Mutating a nanobody against a Pseudomonas CdiI immunity protein

The target is a CdiI immunity protein domain-containing protein from Pseudomonas, or possibly one domain of it: MKKEQYANLSRLLGCYFHQDWTKEFLNSNHALEEIVKCEPVSCLRDSVKEIEHLLSQSMTETDYSELMASSLGCYFEPSGENTHYSDWLSKMAIYFKSQQ

The starting binder is a nanobody, numbered sequentially along its chain: QVQLQESGGGLVQAGGSLRLSCAASGNLSNILRTGWYRQAPGKERELVASISAYGPTIYADSVKGRFTISRDNAKNTVYLQMNSLKPEDTAVYYCAALEADNTGGSTDLPEAYKYWGQGTQVTVSS

All structures and binding effects described here are model predictions, and none is an experimental finding.

Round 1. Problem: The starting design is the first template, meaning the best design so far. Its G105, in the CDR3 loop, makes no steady contact with the target. Is the G105Y variant predicted to bind more tightly than the template? Solution: No, about as tightly. The tyrosine only grazes N82 in a target loop, so the large ring probably finds too little surface to be useful. The template keeps G105.

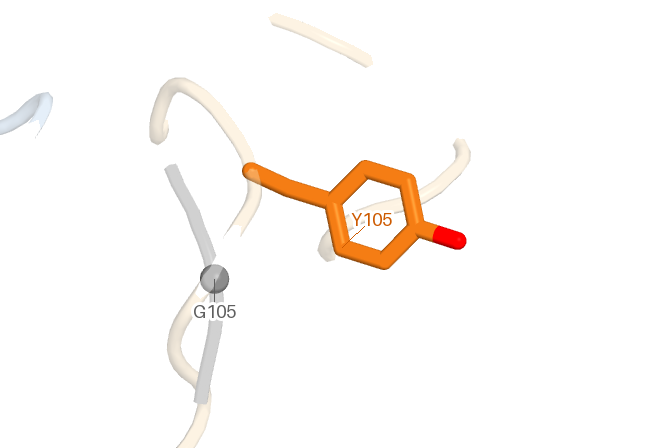
G105Y is shown with the old residue in gray and the new one in orange; target residues are blue in close-ups, but none is near enough to draw here. Throughout, dashed lines are the polar contacts of just the one model drawn; only those that persist from model to model count as bonds in the text.

Round 2. Problem: Binder N102, also in CDR3, rests against N29 on a target helix and shares a backbone hydrogen bond with it. True or false: the N102Y variant would outperform the template in predicted binding. Solution: True, it would outperform it. The interaction with target N29 disappears, however, and the tyrosine finds no lasting partner of its own, so the contacts do not explain the gain. N102Y joins the template.

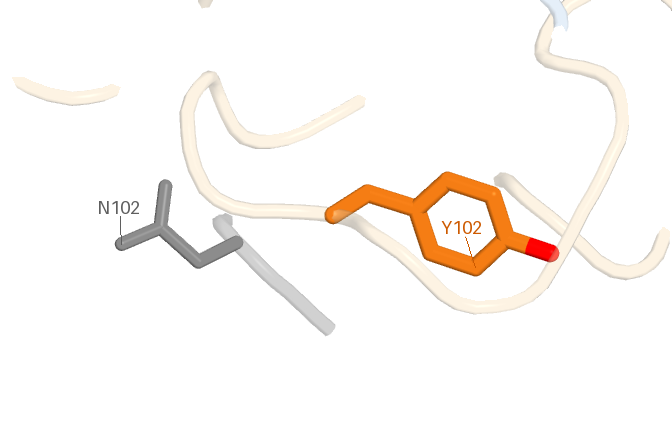
N102Y is shown with the old binder laid onto the new pose and no target residue near enough to draw.

Round 3. Problem: Further along CDR3, binder S106 brushes target N82. Does S106P give the target a stronger predicted partner than the template? Solution: Yes, a stronger partner. Proline touches target N82 just as lightly. Elsewhere, binder P56 settles against target L55, and binder D108 loses its hydrogen bond to target H84. Because the proline ring restricts the backbone, it may hold CDR3 in a shape that suits binding. S106P is carried forward.

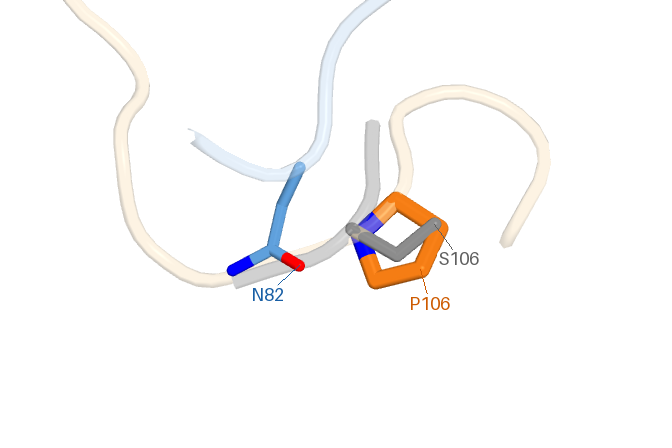
S106P is shown beside target N82.

Round 4. Problem: The binder's new P106 has only that glancing contact with target N82. Which direction does predicted binding move with P106T? Solution: Downward. Threonine skims the same target residue, much as serine and proline do. With the contact so similar for all three, proline's advantage likely lies in backbone restraint, which neither hydroxyl-bearing residue supplies to the same degree. P106 stays.

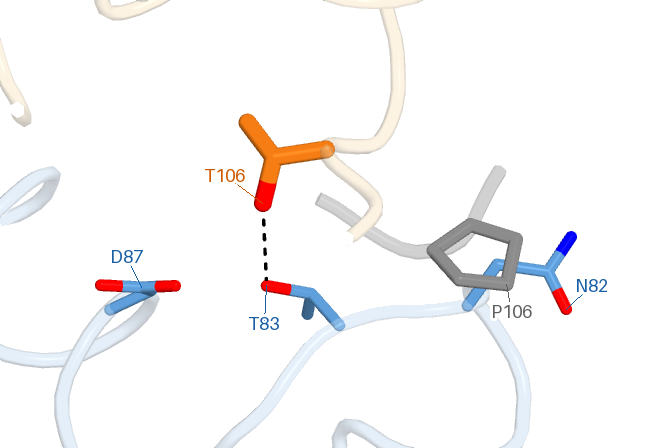
P106T is shown with target N82, T83 and D87, with the old binder laid onto the new pose.

Round 5. Problem: Next door in CDR3, binder T107 lightly touches target N82 and D87. Is the T107I variant a gain, a loss or neutral for predicted binding? Solution: A loss. Isoleucine makes fuller contact, pressing against target T83 and D87, but those are polar neighbors. Trading a hydroxyl for hydrocarbon may screen the target's carboxylate from water while offering no hydrogen bond in return. The template keeps T107.

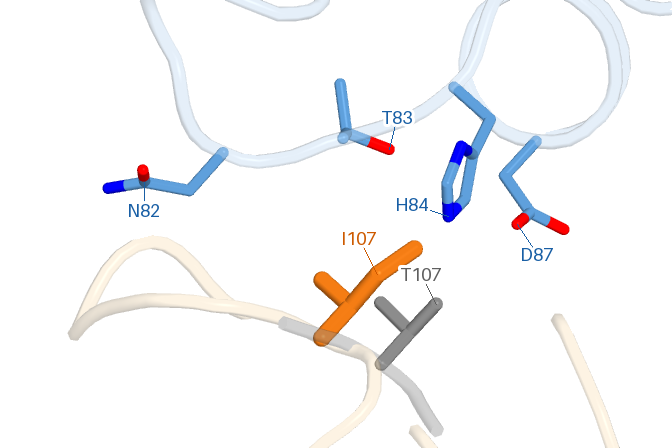
T107I is shown with target N82, T83, H84 and D87.

Round 6. Problem: Binder T107 therefore still sits just within reach of target N82 and D87. Is the nanobody expected to bind better with T107P? Solution: No, far worse. Proline retains those faint contacts, but binder L32 loses its packing against target K91. Like isoleucine, proline lacks the hydroxyl, and placing it directly after binder P106 may also force the loop into an awkward shape. Rigidity tends to help only when it fixes a useful conformation. The template is unchanged.

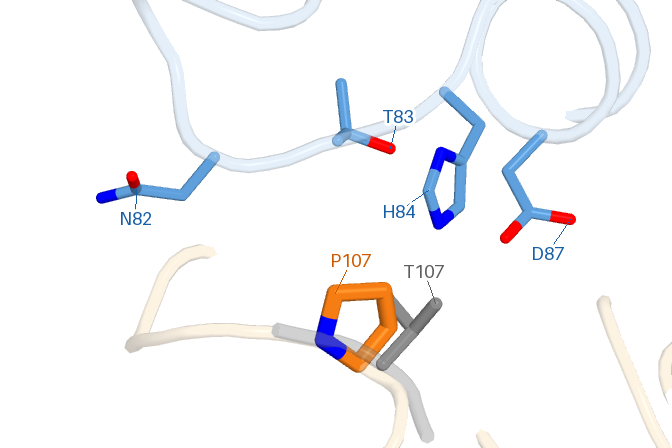
T107P is shown with target N82, T83, H84 and D87.

Round 7. Problem: In CDR1, binder L32 lies against D87 and K91 on a target helix. Is the L32F variant predicted to bind more tightly than the template? Solution: No, far less tightly. The variant cannot be placed reliably on the target, so its contacts are unknown. One plausible reason is that the broad, rigid phenyl ring does not fit the space leucine occupies against the helix. L32 stays.

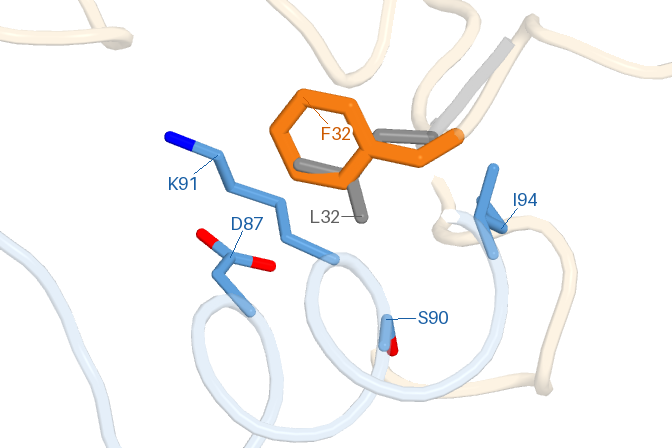
L32F is shown with target D87, S90, K91 and I94.

Round 8. Problem: The neighboring CDR1 residue, binder R33, forms a salt bridge with target D87. True or false: the R33G variant would outperform the template in modelled binding. Solution: False, it would underperform by a wide margin. No convincing bound arrangement emerges. Glycine removes both the positive charge and the long side chain that delivers it, so the result suggests that this salt bridge helps anchor the nanobody. The template keeps R33.

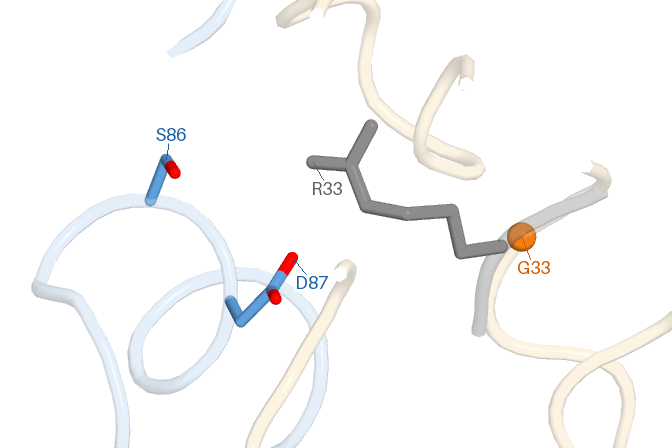
R33G is shown with target S86 and D87, with the variant laid onto the earlier design's pose.

Round 9. Problem: Binder A100, in CDR3, sits against I94 on a target helix. Would A100S give the target a stronger partner, according to the prediction? Solution: No, a much weaker one. Serine still meets target I94, so a missing contact does not account for the drop. The cost may come from putting a hydroxyl against a hydrophobic side chain, where it sheds water without gaining a hydrogen bond. A100 remains.

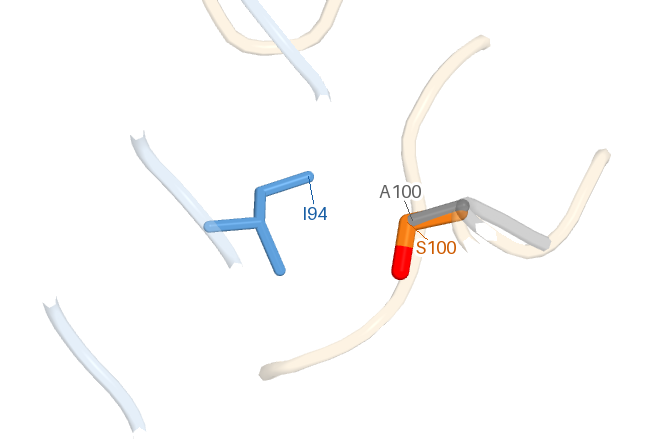
A100S is shown beside target I94.

Round 10. Problem: In CDR2, binder P56 rests on target L55 and S86, both in helices. Which direction does computed binding move with P56H? Solution: Upward. Histidine keeps that packing and adds hydrogen bonds to target Y64 and the backbone of target L55. Nearby, binder Y54 gains a hydrogen bond to target E52 but loses contact with target I94. Binder L32 also parts from target K91, and binder S52 gives up its hydrogen bond to target S90. The imidazole ring can both pack and hydrogen-bond, and the new polar contacts probably outweigh these losses. P56H enters the template.

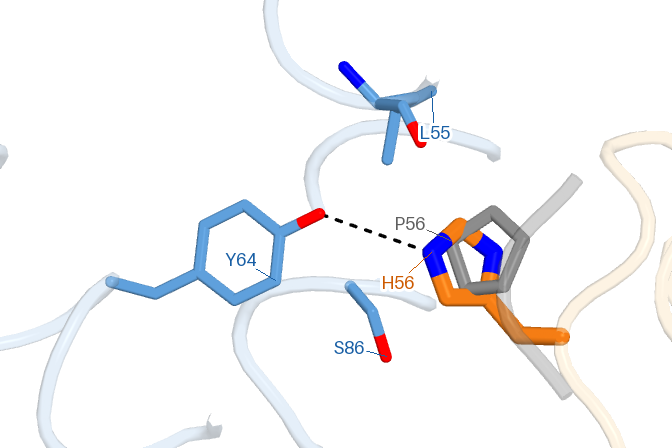
P56H is shown with target L55, Y64 and S86.

Round 11. Problem: Binder Y54, in CDR2, now hydrogen-bonds to target E52 and lies across target E52, L55, S90 and A93. Should Y54R be labelled a gain, a loss or neutral for predicted binding? Solution: A large loss. The model finds no dependable way to seat this variant. Arginine could in principle pair with target E52, but its flexible, charged chain is probably a poor substitute for an aromatic ring on this partly nonpolar patch. Y54 stays.

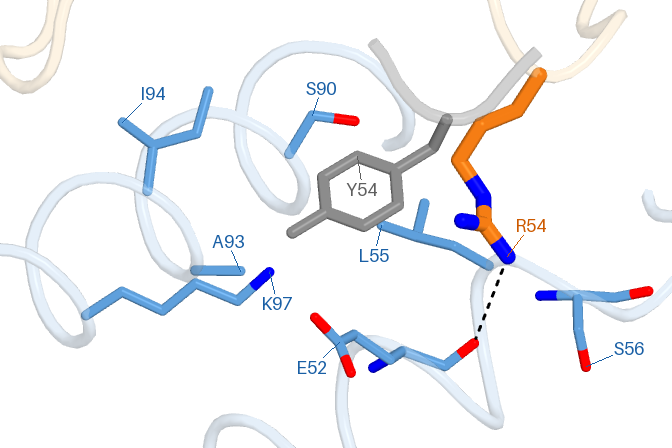
Y54R is shown with target E52, L55, S56, S90, A93, I94 and K97.

Round 12. Problem: The ring of binder Y54 still covers target L55, S90 and A93, with its hydrogen bond reaching target E52. Is the nanobody predicted to bind better with Y54A? Solution: No, much worse. The binder's position on the target becomes uncertain. Alanine is nonpolar, but a lone methyl group presumably cannot span this helical surface, and it has no hydroxyl to offer the glutamate. The template retains its tyrosine.

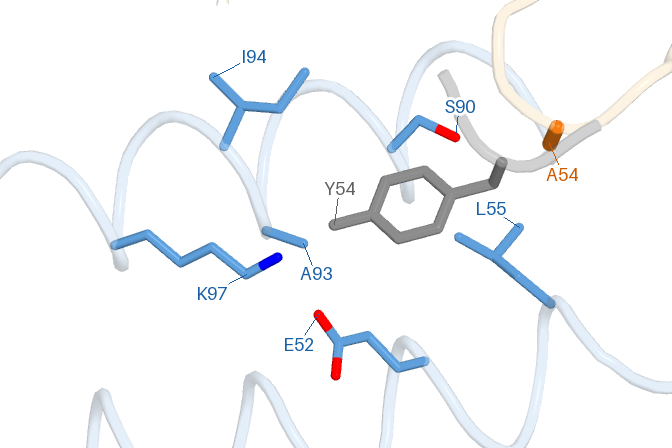
Y54A is shown with target E52, L55, S90, A93, I94 and K97.

Round 13. Problem: Binder R33 continues to pair with target D87 in the current template. Is the R33M variant expected to bind more tightly? Solution: No, far less tightly. The prediction yields no trustworthy complex. Methionine preserves much of arginine's length and flexibility but is neutral, which points to the charged guanidinium tip as the part that matters. R33 is kept.

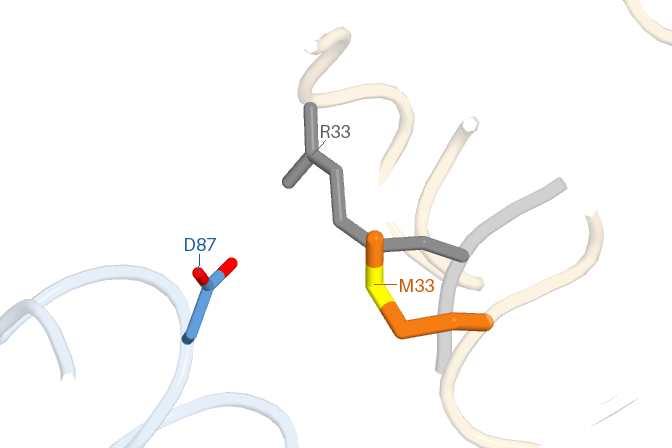
R33M is shown beside target D87.

Round 14. Problem: R33I puts a branched hydrophobic side chain where the binder makes its salt bridge to target D87. True or false: this variant would outperform the template in predicted binding. Solution: False, it would fall far short. No well-defined binding mode appears. Glycine, methionine and isoleucine differ greatly in shape, yet none can pair with a carboxylate, and that shared lack is the likeliest explanation. The template is unchanged.

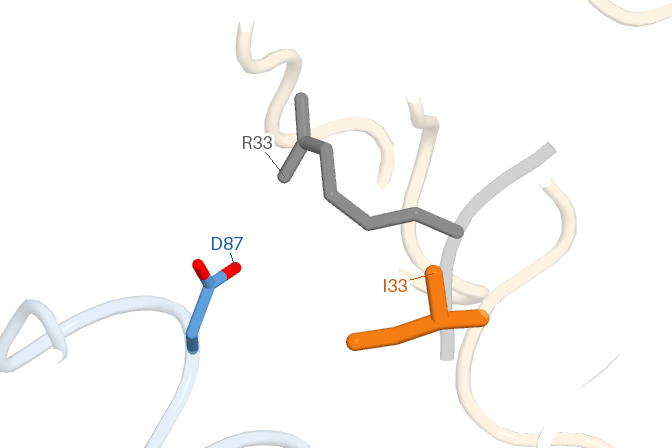
R33I is shown beside target D87.

Round 15. Problem: Back in CDR2, binder Y54 combines a hydrogen bond to target E52 with packing that extends over target L55, S90 and A93. Does Y54N give the target a stronger predicted partner? Solution: No, a far weaker one. Its placement is too uncertain to assign contacts. Asparagine can hydrogen-bond, but it is short and has little nonpolar surface. Together with the arginine and alanine results, this suggests that the site needs tyrosine's combination of reach and a flat ring. Y54 remains.

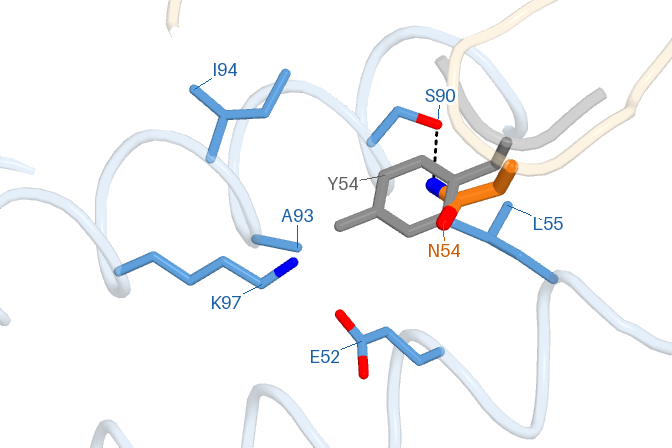
Y54N is shown with target E52, L55, S90, A93, I94 and K97.

Round 16. Problem: Binder A100 meets target I94 with only a methyl group for a side chain. Which way does predicted binding move with A100F? Solution: Sharply downward. Phenylalanine contacts target K91, I94 and Y95. Binder Y102 also reaches target Y95, and binder T107 packs against and hydrogen-bonds to target D87, while binder Y54 loses touch with target A93. The added contacts do not explain a loss, although the bulky ring may act as a wedge that disturbs the fit of CDR2. With serine also disfavored, this position seems to need something both small and nonpolar. A100 stays.

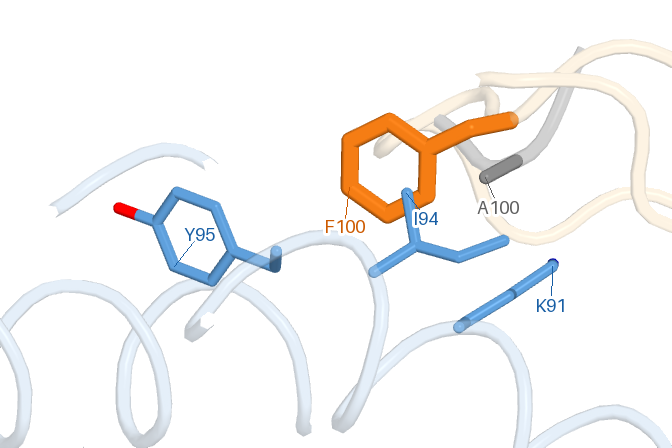
A100F is shown with target K91, I94 and Y95.

Round 17. Problem: Binder T103, in CDR3, makes only slight contact with target N29 and K91. Is T103S a gain, a loss or neutral for modelled binding? Solution: Neutral. Serine still grazes target N29 and no longer reaches target K91. The methyl group removed by this mutation apparently contributes little at the fringe of the interface. The template keeps T103.

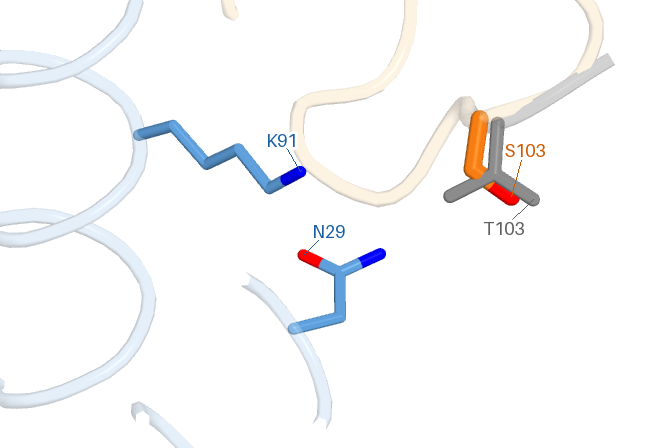
T103S is shown with target N29 and K91.

Round 18. Problem: In CDR2, binder S52 now just brushes target D87. Is the nanobody expected to bind better with S52D? Solution: No, far worse. Aspartate forms a hydrogen bond to target S90, but it also brings a negative charge close to target D87. Repulsion between the carboxylates probably outweighs the new bond, especially beside the target residue that binder R33 pairs with. S52 is retained.

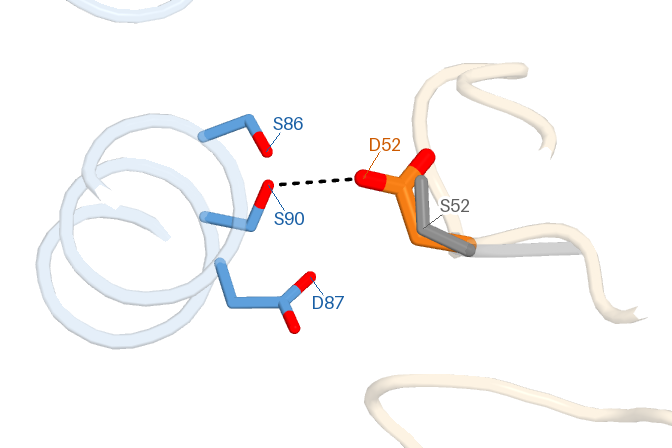
S52D is shown with target S86, D87 and S90.

Round 19. Problem: In the current template, binder L32 of CDR1 nestles against target D87 and S90. Is the L32I variant predicted to bind more tightly? Solution: No, less tightly. Isoleucine touches the same residues, but the nanobody shifts on the target. Binder R33 gains a hydrogen bond to target S86, while binder H56 and I58 pack against target Y64 and H84, respectively. Meanwhile, binder Y54 loses its hydrogen bond to target E52 and its packing against target E52 and S90. Branching closer to the backbone may nudge the binder enough to unseat that tyrosine. As with phenylalanine, being hydrophobic seems insufficient without leucine's shape. L32 stays.

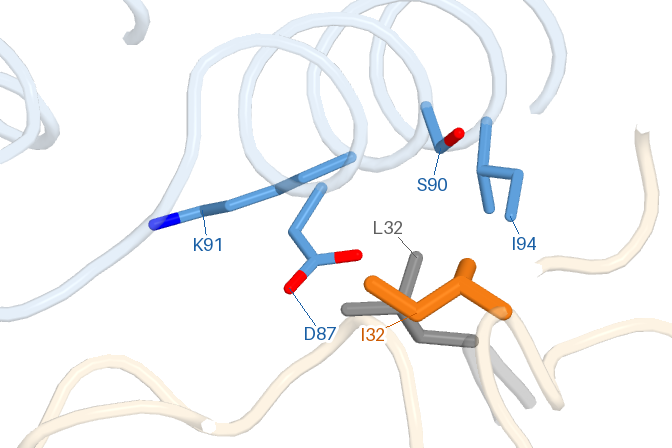
L32I is shown with target D87, S90, K91 and I94.

The best design overall is the template from round 10, which carries P56H+N102Y+S106P. It is predicted to bind far better than the starting nanobody, with moderate confidence in the modelled interface.

Its sequence is: QVQLQESGGGLVQAGGSLRLSCAASGNLSNILRTGWYRQAPGKERELVASISAYGHTIYADSVKGRFTISRDNAKNTVYLQMNSLKPEDTAVYYCAALEADYTGGPTDLPEAYKYWGQGTQVTVSS

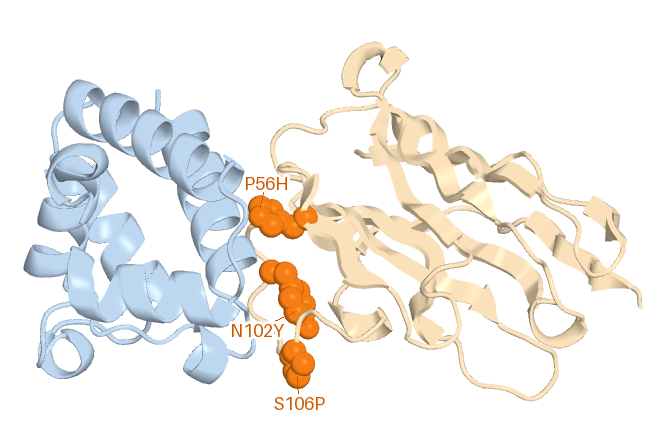
The whole final complex is shown with the target in pale blue, the binder in pale orange and the side chains changed by P56H+N102Y+S106P as orange spheres.

So what does this target want from a binder? The predictions favor a grip on its helices built around binder R33 and Y54. Position 33 needs a long, positively charged side chain to pair with target D87. Position 54 favors a tyrosine that covers target L55, S90 and A93 while hydrogen-bonding to target E52. Beside it, histidine at binder position 56 adds hydrogen bonds to target Y64 and the L55 backbone without giving up packing.

Around that core, the predictions favor a close fit, with leucine at binder position 32 and a small, nonpolar alanine at 100 facing target I94. Elsewhere in CDR3 they prefer proline at 106, which rests against target N82 in the final model, threonine at 107, and tyrosine at 102 for reasons the contacts do not reveal. Binder positions 103 and 105 are indifferent to the mutations tried.

The changes to avoid, on these predictions, are removing the binder's charge at 33 or its ring at 54, placing an acid at 52 near target D87, altering leucine's shape at 32, adding bulk or polarity at 100, and putting isoleucine or proline at 107. Extra contacts alone do not ensure better predicted binding, and the favored ones match the local chemistry while leaving the arginine and tyrosine anchors seated.